# Substitutions in a minibinder against a Pseudoalteromonas PLAT/LH2 protein

The target is a PLAT/LH2 domain-containing protein from Pseudoalteromonas.

Target sequence: MLRNGVIDEEAYIQEYVLKFGNGDDGKAYERASFCQGREAEYIVNVYTSDIYRAGTDSRIHMQINWGGGASSNWARLDVSGRDDFEQGAVNDFYVFLRNNGSLANTALTIKSDGSGDKHGWHLDRVTIEDTCTGEVATARFNRWISKSVGLISTRRMR

Starting binder: MNVELENIAFALEQIDRHLKDIEKEKGKISNKKAFFIYVALYQRLVRQMKRLKAVPDTPENRETREKLAKIIERLKKIAFNQIQEFVEKIEAEQ

Predicted complex (target, then binder):
Amino acid sequence: MLRNGVIDEEAYIQEYVLKFGNGDDGKAYERASFCQGREAEYIVNVYTSDIYRAGTDSRIHMQINWGGGASSNWARLDVSGRDDFEQGAVNDFYVFLRNNGSLANTALTIKSDGSGDKHGWHLDRVTIEDTCTGEVATARFNRWISKSVGLISTRRMR
Amino acid sequence: MNVELENIAFALEQIDRHLKDIEKEKGKISNKKAFFIYVALYQRLVRQMKRLKAVPDTPENRETREKLAKIIERLKKIAFNQIQEFVEKIEAEQ
């Protein structure tokens, strides 16, 4: 392994992953950091529409739905001390969800509890990255999430 | 722009944010934890390059493909330099 000439970065990384992983297979330890088992970290970007009174104070939860009826756990989209889901905002969240495979052929379900003074919400879209695989998919809603038109909405991911 | 190229660009923005976030956590987490986080980020970048190479090289896509490839290589260099730095720190603890 060369450091000052041509370096094989993958071989370098694998050597030290094995060395620092207490003798574990570097691939297994690499996956355990972000990707091992039935849970993975996802990055969720939520785009609230930039239209009159689109924002909400309601509690928002999300769930990924795989084909065959498998679904992730519900995760609340909340960051302590941050006021999210304002008109025209883009908010990012890091969530751990049960992973049933690829985001291909999945759907995203968004749920509002309809609480608070601003209880209606106009959602443009949600983009999700599986940080383990780098796969990215988007669900486009372009609709109200409200007591009057429905507090739960599901859209295909593409 | 090609939808796959848009998705790759988004993934790279998130990886870039992660690289900045881990900088804020230095000193608050162990050197081994930091090492493995940077390894995971490096592996995500390797996967994005594989995705990018699978996008057809057409006149419509060429400029964007080249731009994203340069971004991926730049971020891989940043992540790898950090990996090496933490290897040195961990070995100094021994």

All structures and outcomes here are computed by a prediction model, so real binding may differ.

## The helix 3 edge and helix 1

Trial 1 puts leucine in place of the binder's Ile90, which rests on target Phe20 from helix 3. Versus the baseline, for now the starting binder, the variant is predicted to bind about the same. The pose shifts, but leucine still meets Phe20, suggesting that either greasy side chain serves. Ile90 stays.

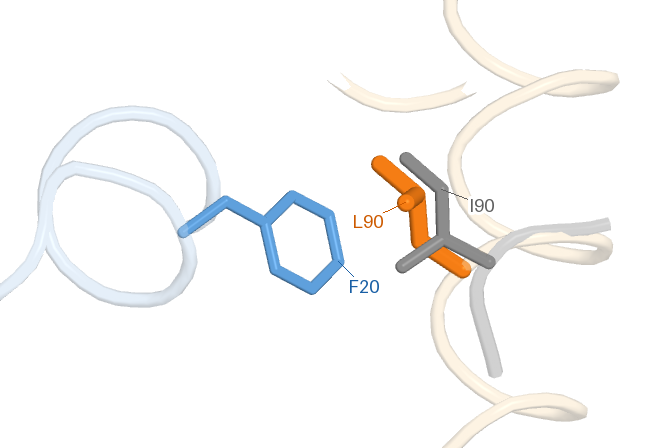
Leucine in place of Ile90 beside target Phe20, with the old side chain gray, the new one orange and target residues blue. These views use one predicted model apiece and draw its polar contacts as dashes; the discussion ignores those that don't recur across predictions.

Trial 2 tries glutamine in place of His18 on helix 1, which only grazes target Ile43, Tyr94 and Thr131. The modelled variant performs on par with the baseline. Glutamine merely brushes target Phe34 and Cys132, so neither residue seems to contribute much in this pose. His18 stays.

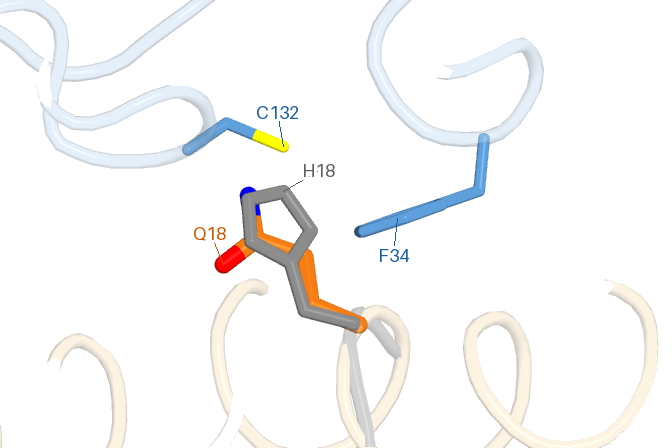
Glutamine in place of His18, with target Phe34 and Cys132.

Trial 3 puts serine in place of Gln14, which lies against target Ile43 and Glu129. This is predicted to leave binding essentially unchanged. Serine makes no lasting contact, so glutamine's packing looks dispensable. The baseline stands.

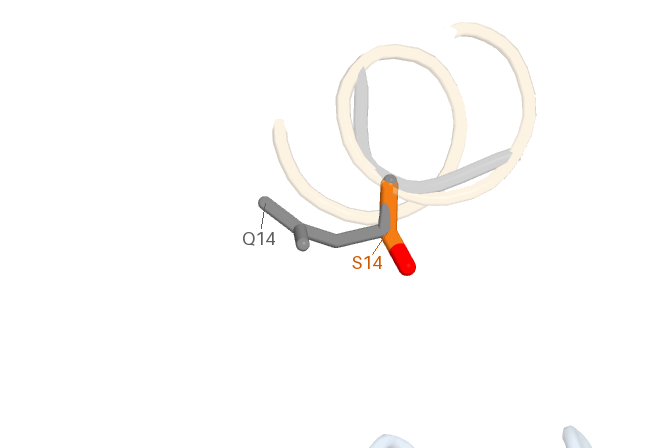
Serine in place of Gln14, with no target residue close enough to show.

## Where helices 1 and 2 face the target

Trial 4 combines serine in place of Gln14, alanine in place of Ile22, arginine in place of Lys32 and glutamate in place of Gln43. Gln14 sits as before, and Ile22 has no stable contact. On helix 2, Lys32 leans on target Phe20 and hydrogen-bonds to its backbone, while Gln43 bonds to target Glu10. Versus the baseline, the variant is predicted to bind tighter, and all four substitutions carry forward.

In a shifted pose, Ser14 meets target Phe96 and Ala22 meets target Phe34. Arg32 keeps the backbone bond and adds a salt bridge to target Glu30, and Glu43 pairs with target Arg31. Complementary charges may help, but no single substitution can take the credit.

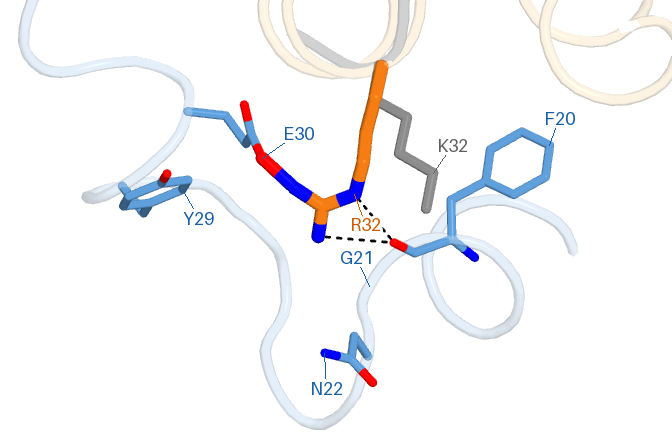
Arginine in place of Lys32, with target Phe20, Tyr29 and Glu30.

Trial 5 revisits glutamine in place of His18, which now lies against target Phe34 and Arg38 and bonds to the backbone of target Glu39. The modelled variant performs worse than the baseline. Glutamine only skims Phe34, and binder Arg17 loses its salt bridge to Glu39. Histidine apparently has a job in this pose, and it stays.

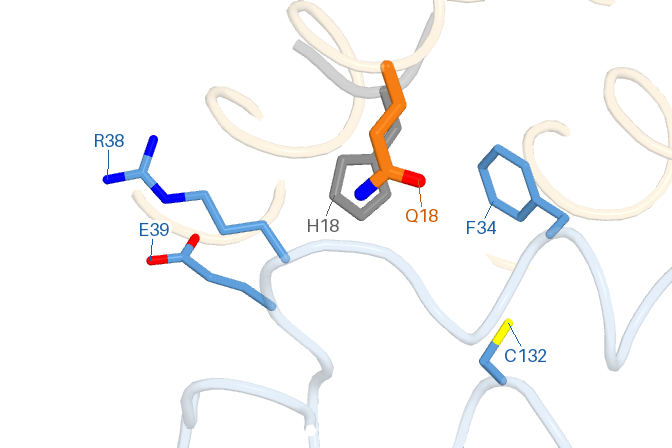
Glutamine in place of His18, with target Phe34, Arg38 and Glu39.

Trial 6 brings glutamine in place of Ala11, asparagine in place of Ser14, proline in place of Glu43 and glutamine in place of Arg47. Ala11 grazes target Glu41 and Phe96, Ser14 touches Phe96, and Glu43 pairs with target Arg31. Arg47 lies on target Ile43 and pairs with target Glu129. The set is predicted to make a poorer binder and is dropped.

The pose moves, leaving Gln11 and Asn14 with little or no contact. Pro43 meets target Tyr29 and Ser33, and Gln47 meets target Gln36. Lost salt bridges could be responsible, as could a proline straining the helix.

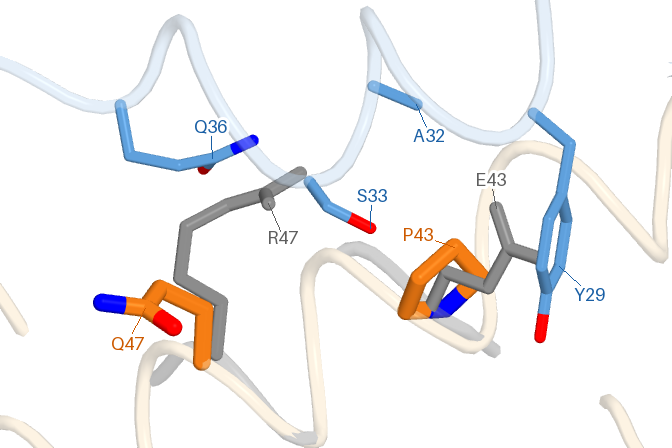
Glutamine in place of Arg47 and proline in place of Glu43, with target Tyr29, Ser33 and Gln36.

Trial 7 has valine in place of Ser14, phenylalanine in place of Asp21, glutamine in place of Tyr42 and threonine in place of Arg47. Ser14 and Arg47 start as in trial 6. Asp21 touches target Phe34 and pairs with target Arg38, while Tyr42 bonds to target Glu9 and covers it and target Ile13. Versus the baseline, the variant is predicted to bind far more weakly, so none is kept.

Phe21 retains the packing and Gln42 the hydrogen bond, but Val14 and Thr47 hardly reach the target. The salt bridges from positions 21 and 47 vanish, a plausible cost that cannot be separated from the rest.

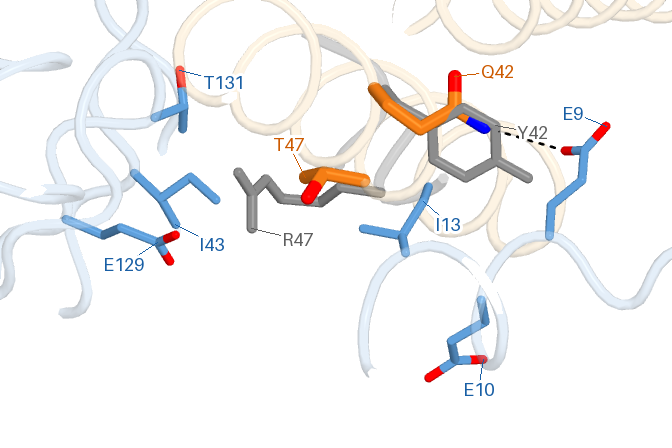
Glutamine in place of Tyr42 and threonine in place of Arg47, with target Glu9, Ile13, Ile43 and Glu129.

## Helix 2 against the target's helices

Trial 8 puts asparagine in place of Phe36, which nestles among target Val17, Phe20, Asp25, Gly26 and Glu30, its backbone bonding to target Arg31. The modelled variant performs far worse than the baseline and is dropped. The pose shifts, and asparagine just brushes target Lys27. A small polar group probably cannot fill the ring's space.

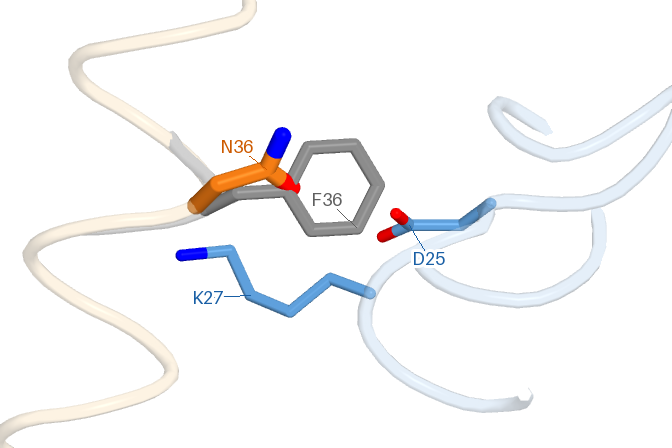
Asparagine in place of Phe36, with target Asp25 and Lys27.

Trial 9 tries valine in place of the same Phe36. This is predicted to leave a poorer binder, so phenylalanine stays. Valine finds no lasting contact, and binder Arg32 again loses target Glu30. Being hydrophobic seems insufficient here without size and reach.

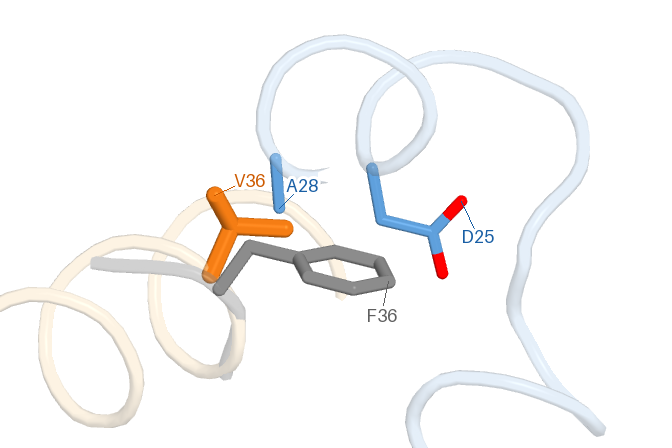
Valine in place of Phe36, with target Asp25 and Ala28.

## Basic side chains on helices 1 and 2

Trial 10 puts tyrosine in place of Arg17, the partner of target Glu39. Versus the baseline, predicted binding is weaker, and Arg17 stays. Tyrosine settles on target Val90 in a shifted pose, and binder His18 loses target Arg38 and Glu39. The new packing apparently cannot replace the charge pair.

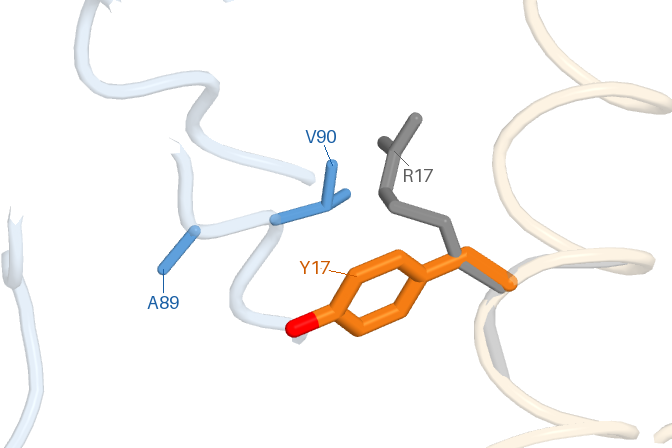
Tyrosine in place of Arg17, with target Ala89 and Val90.

Trial 11 puts alanine in place of Arg47 alone, which contacts target Ile43 and Glu129. The modelled variant performs worse than the baseline and is dropped. Alanine falls short of the target, the pose moves, and binder Arg17 and His18 lose contacts too. The long arginine may help hold the whole orientation.

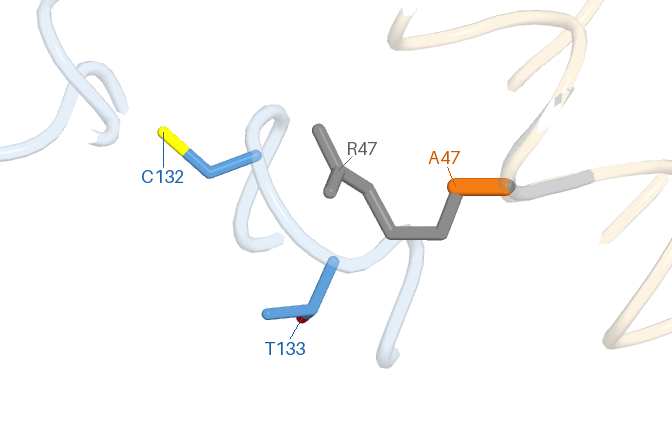
Alanine in place of Arg47, with target Cys132 and Thr133.

Trial 12 tries leucine in place of His18, still beside target Phe34, Arg38 and Glu39. This is predicted to make a poorer binder, so His18 stays. Leucine preserves the packing, but its side chain cannot bond to the Glu39 backbone. Together with trial 5, this suggests that this pose needs both interactions.

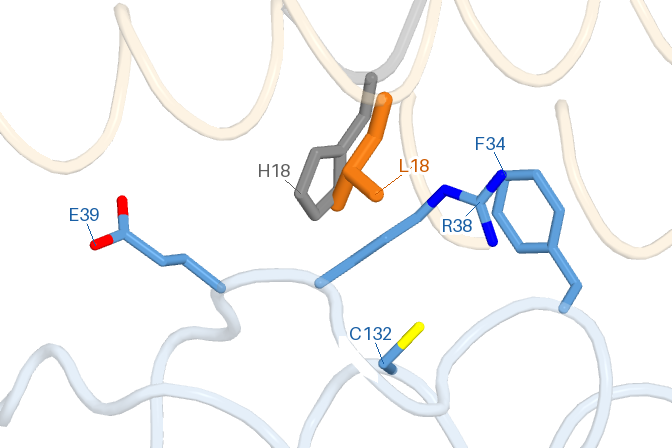
Leucine in place of His18, with target Phe34, Arg38 and Glu39.

## Helices 3 and 2

Trial 13 puts phenylalanine in place of Leu75, a helix 3 residue with no regular target contact. Versus the baseline, the variant is predicted to bind tighter, and it becomes the new baseline.

Phe75 makes no regular contact either, yet the pose changes. Helix 1 gives up contacts with target Arg38 and Glu39. Instead, binder Val3 meets target Arg158, binder Glu6 pairs with target Arg140, and binder Asn7 bonds to the backbone of target Val136. Altered packing within the binder could be the cause, though the contacts do not show how.

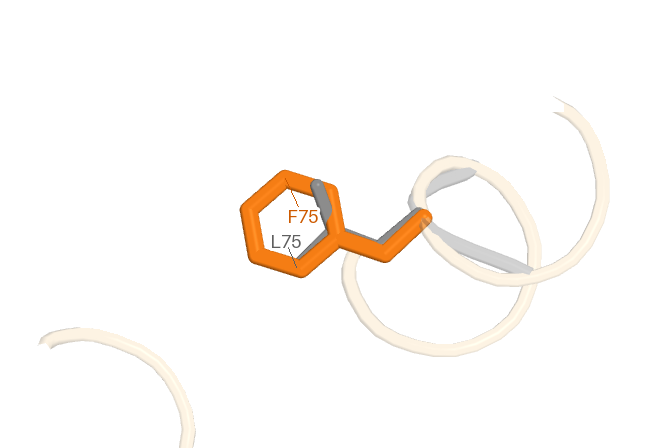
Phenylalanine in place of Leu75, with no target residue close enough to show.

Trial 14 tries phenylalanine in place of Tyr42, which bonds to target Glu9 and covers it and target Ile13. The modelled variant performs worse than the baseline, so Tyr42 stays. The ring keeps its packing, which points to the missing hydroxyl and its hydrogen bond.

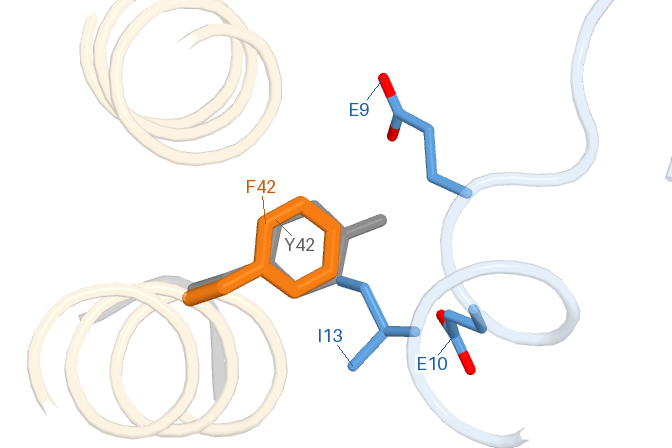
Phenylalanine in place of Tyr42, with target Glu9, Glu10 and Ile13.

Trial 15 puts serine in place of Arg47, which now bonds to the backbone of target Thr131 and Cys132 and lies along target Thr133 and Gly134. This is predicted to leave a much poorer binder and is dropped. Serine loses touch, the pose shifts, and the helix 1 contacts gained in trial 13 disappear. As with alanine, it probably lacks arginine's reach and hydrogen-bond donors.

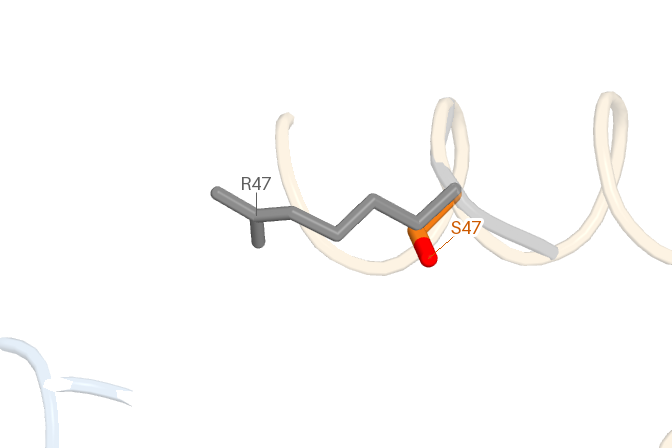
Serine in place of Arg47, with no target residue close enough to show.

Trial 16 tries methionine in place of Ile83, which rests on target Ile13. Versus the baseline, predicted binding is weaker, and Ile83 stays. Methionine touches the same residue, so the contacts offer no explanation, though its greater flexibility might matter.

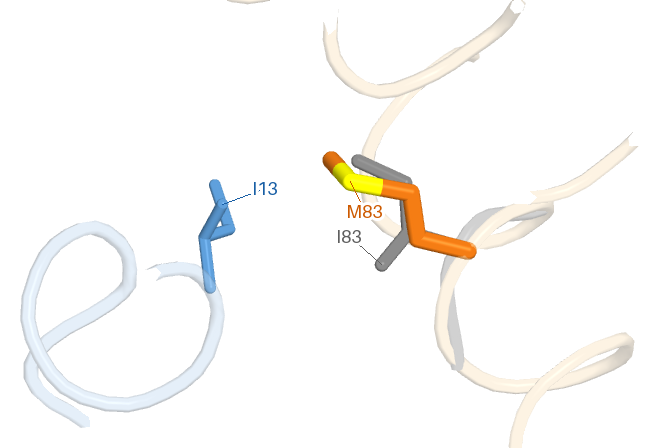
Methionine in place of Ile83, with target Ile13.

## Helix 1 against the target's strands

Trial 17 returns to glutamine in place of His18, which now touches and hydrogen-bonds to target Asp92 and Tyr94. The modelled variant performs far better than the baseline and replaces it. Glutamine keeps only Tyr94, while binder Arg51 moves from target Val136 to Gly134. These contacts do not explain so large a gain. Set beside trials 2 and 5, the result suggests that a substitution's value depends on the surrounding sequence and pose.

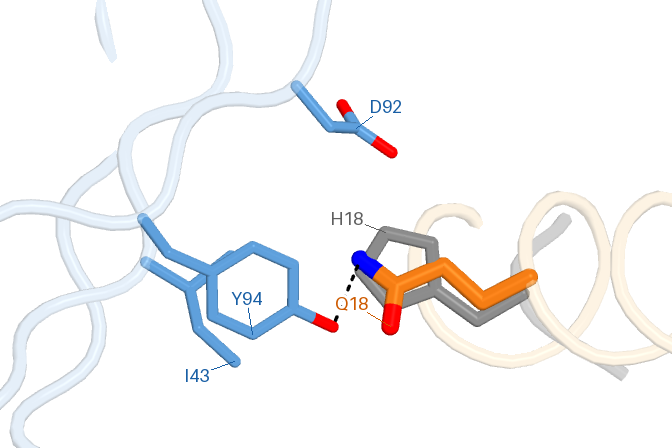
Glutamine in place of His18, with target Ile43, Asp92 and Tyr94.

Trial 18 puts aspartate in place of Asn7. The asparagine lies on target Val136 and Ala137 and bonds to target Thr138 and the backbone of Val136 and Arg158. The substitution is predicted to leave a far poorer binder and is dropped. Aspartate loses contact, the pose shifts, and binder Val3, Glu6 and Phe10 lose partners. The likely reason is that a carboxylate cannot donate hydrogen bonds as the amide does.

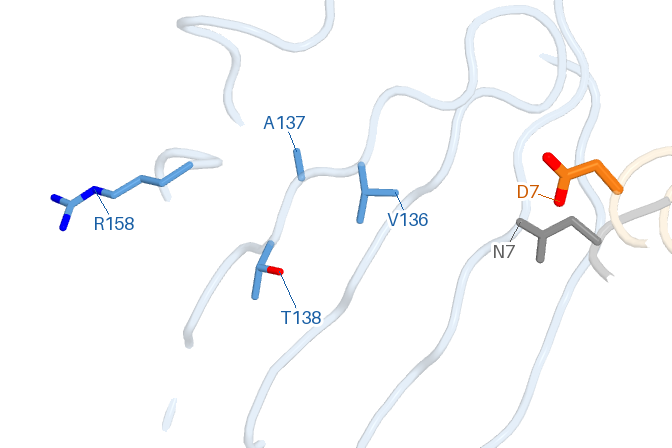
Aspartate in place of Asn7, with target Val136, Ala137, Thr138 and Arg158.

## What this target wants

The best design comes from trial 17 and is predicted to bind far better than the start, with a confidently modelled interface. It carries Ser14, Gln18, Ala22, Arg32, Glu43 and Phe75.

Final binder: MNVELENIAFALESIDRQLKDAEKEKGKISNRKAFFIYVALYERLVRQMKRLKAVPDTPENRETREKLAKIIERFKKIAFNQIQEFVEKIEAEQ

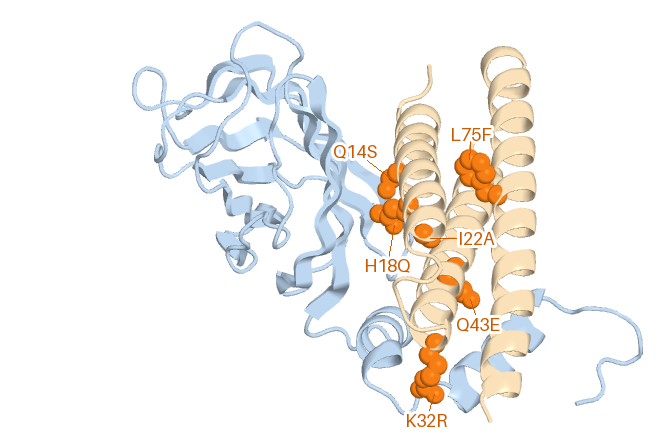
The final complex, with the target pale blue, the binder pale orange and the substituted side chains as orange spheres.

On the target's helical patch around Ile13, Tyr16, Val17 and Phe20, the predictions favor hydrophobic cover from binder Phe35, Phe36, Val39, Phe80, Ile83, Val87 and Ile90. Position 36 does best with its large ring and position 83 with isoleucine, while position 90 tolerates leucine. Binder Tyr42 adds a hydroxyl for target Glu9.

Along the target's strands and adjoining loop, the predictions favor hydrogen-bond donors: binder Asn7 at target Val136 and Thr138, Gln18 at target Tyr94, and Arg47 at the backbone of target Thr131 and Cys132. Binder Glu6, Arg17 and Arg44 supply opposite charges for target Arg140, Asp92 and Glu129. Phenylalanine is favored at binder position 75 despite having no lasting target contact.

The predictions argue against shrinking binder positions 36 or 47, removing the Tyr42 hydroxyl, or putting aspartate at position 7. Tyrosine at 17 and leucine at 18 are also disfavored, though only tested in an earlier pose, and such verdicts deserve rechecking whenever the pose moves.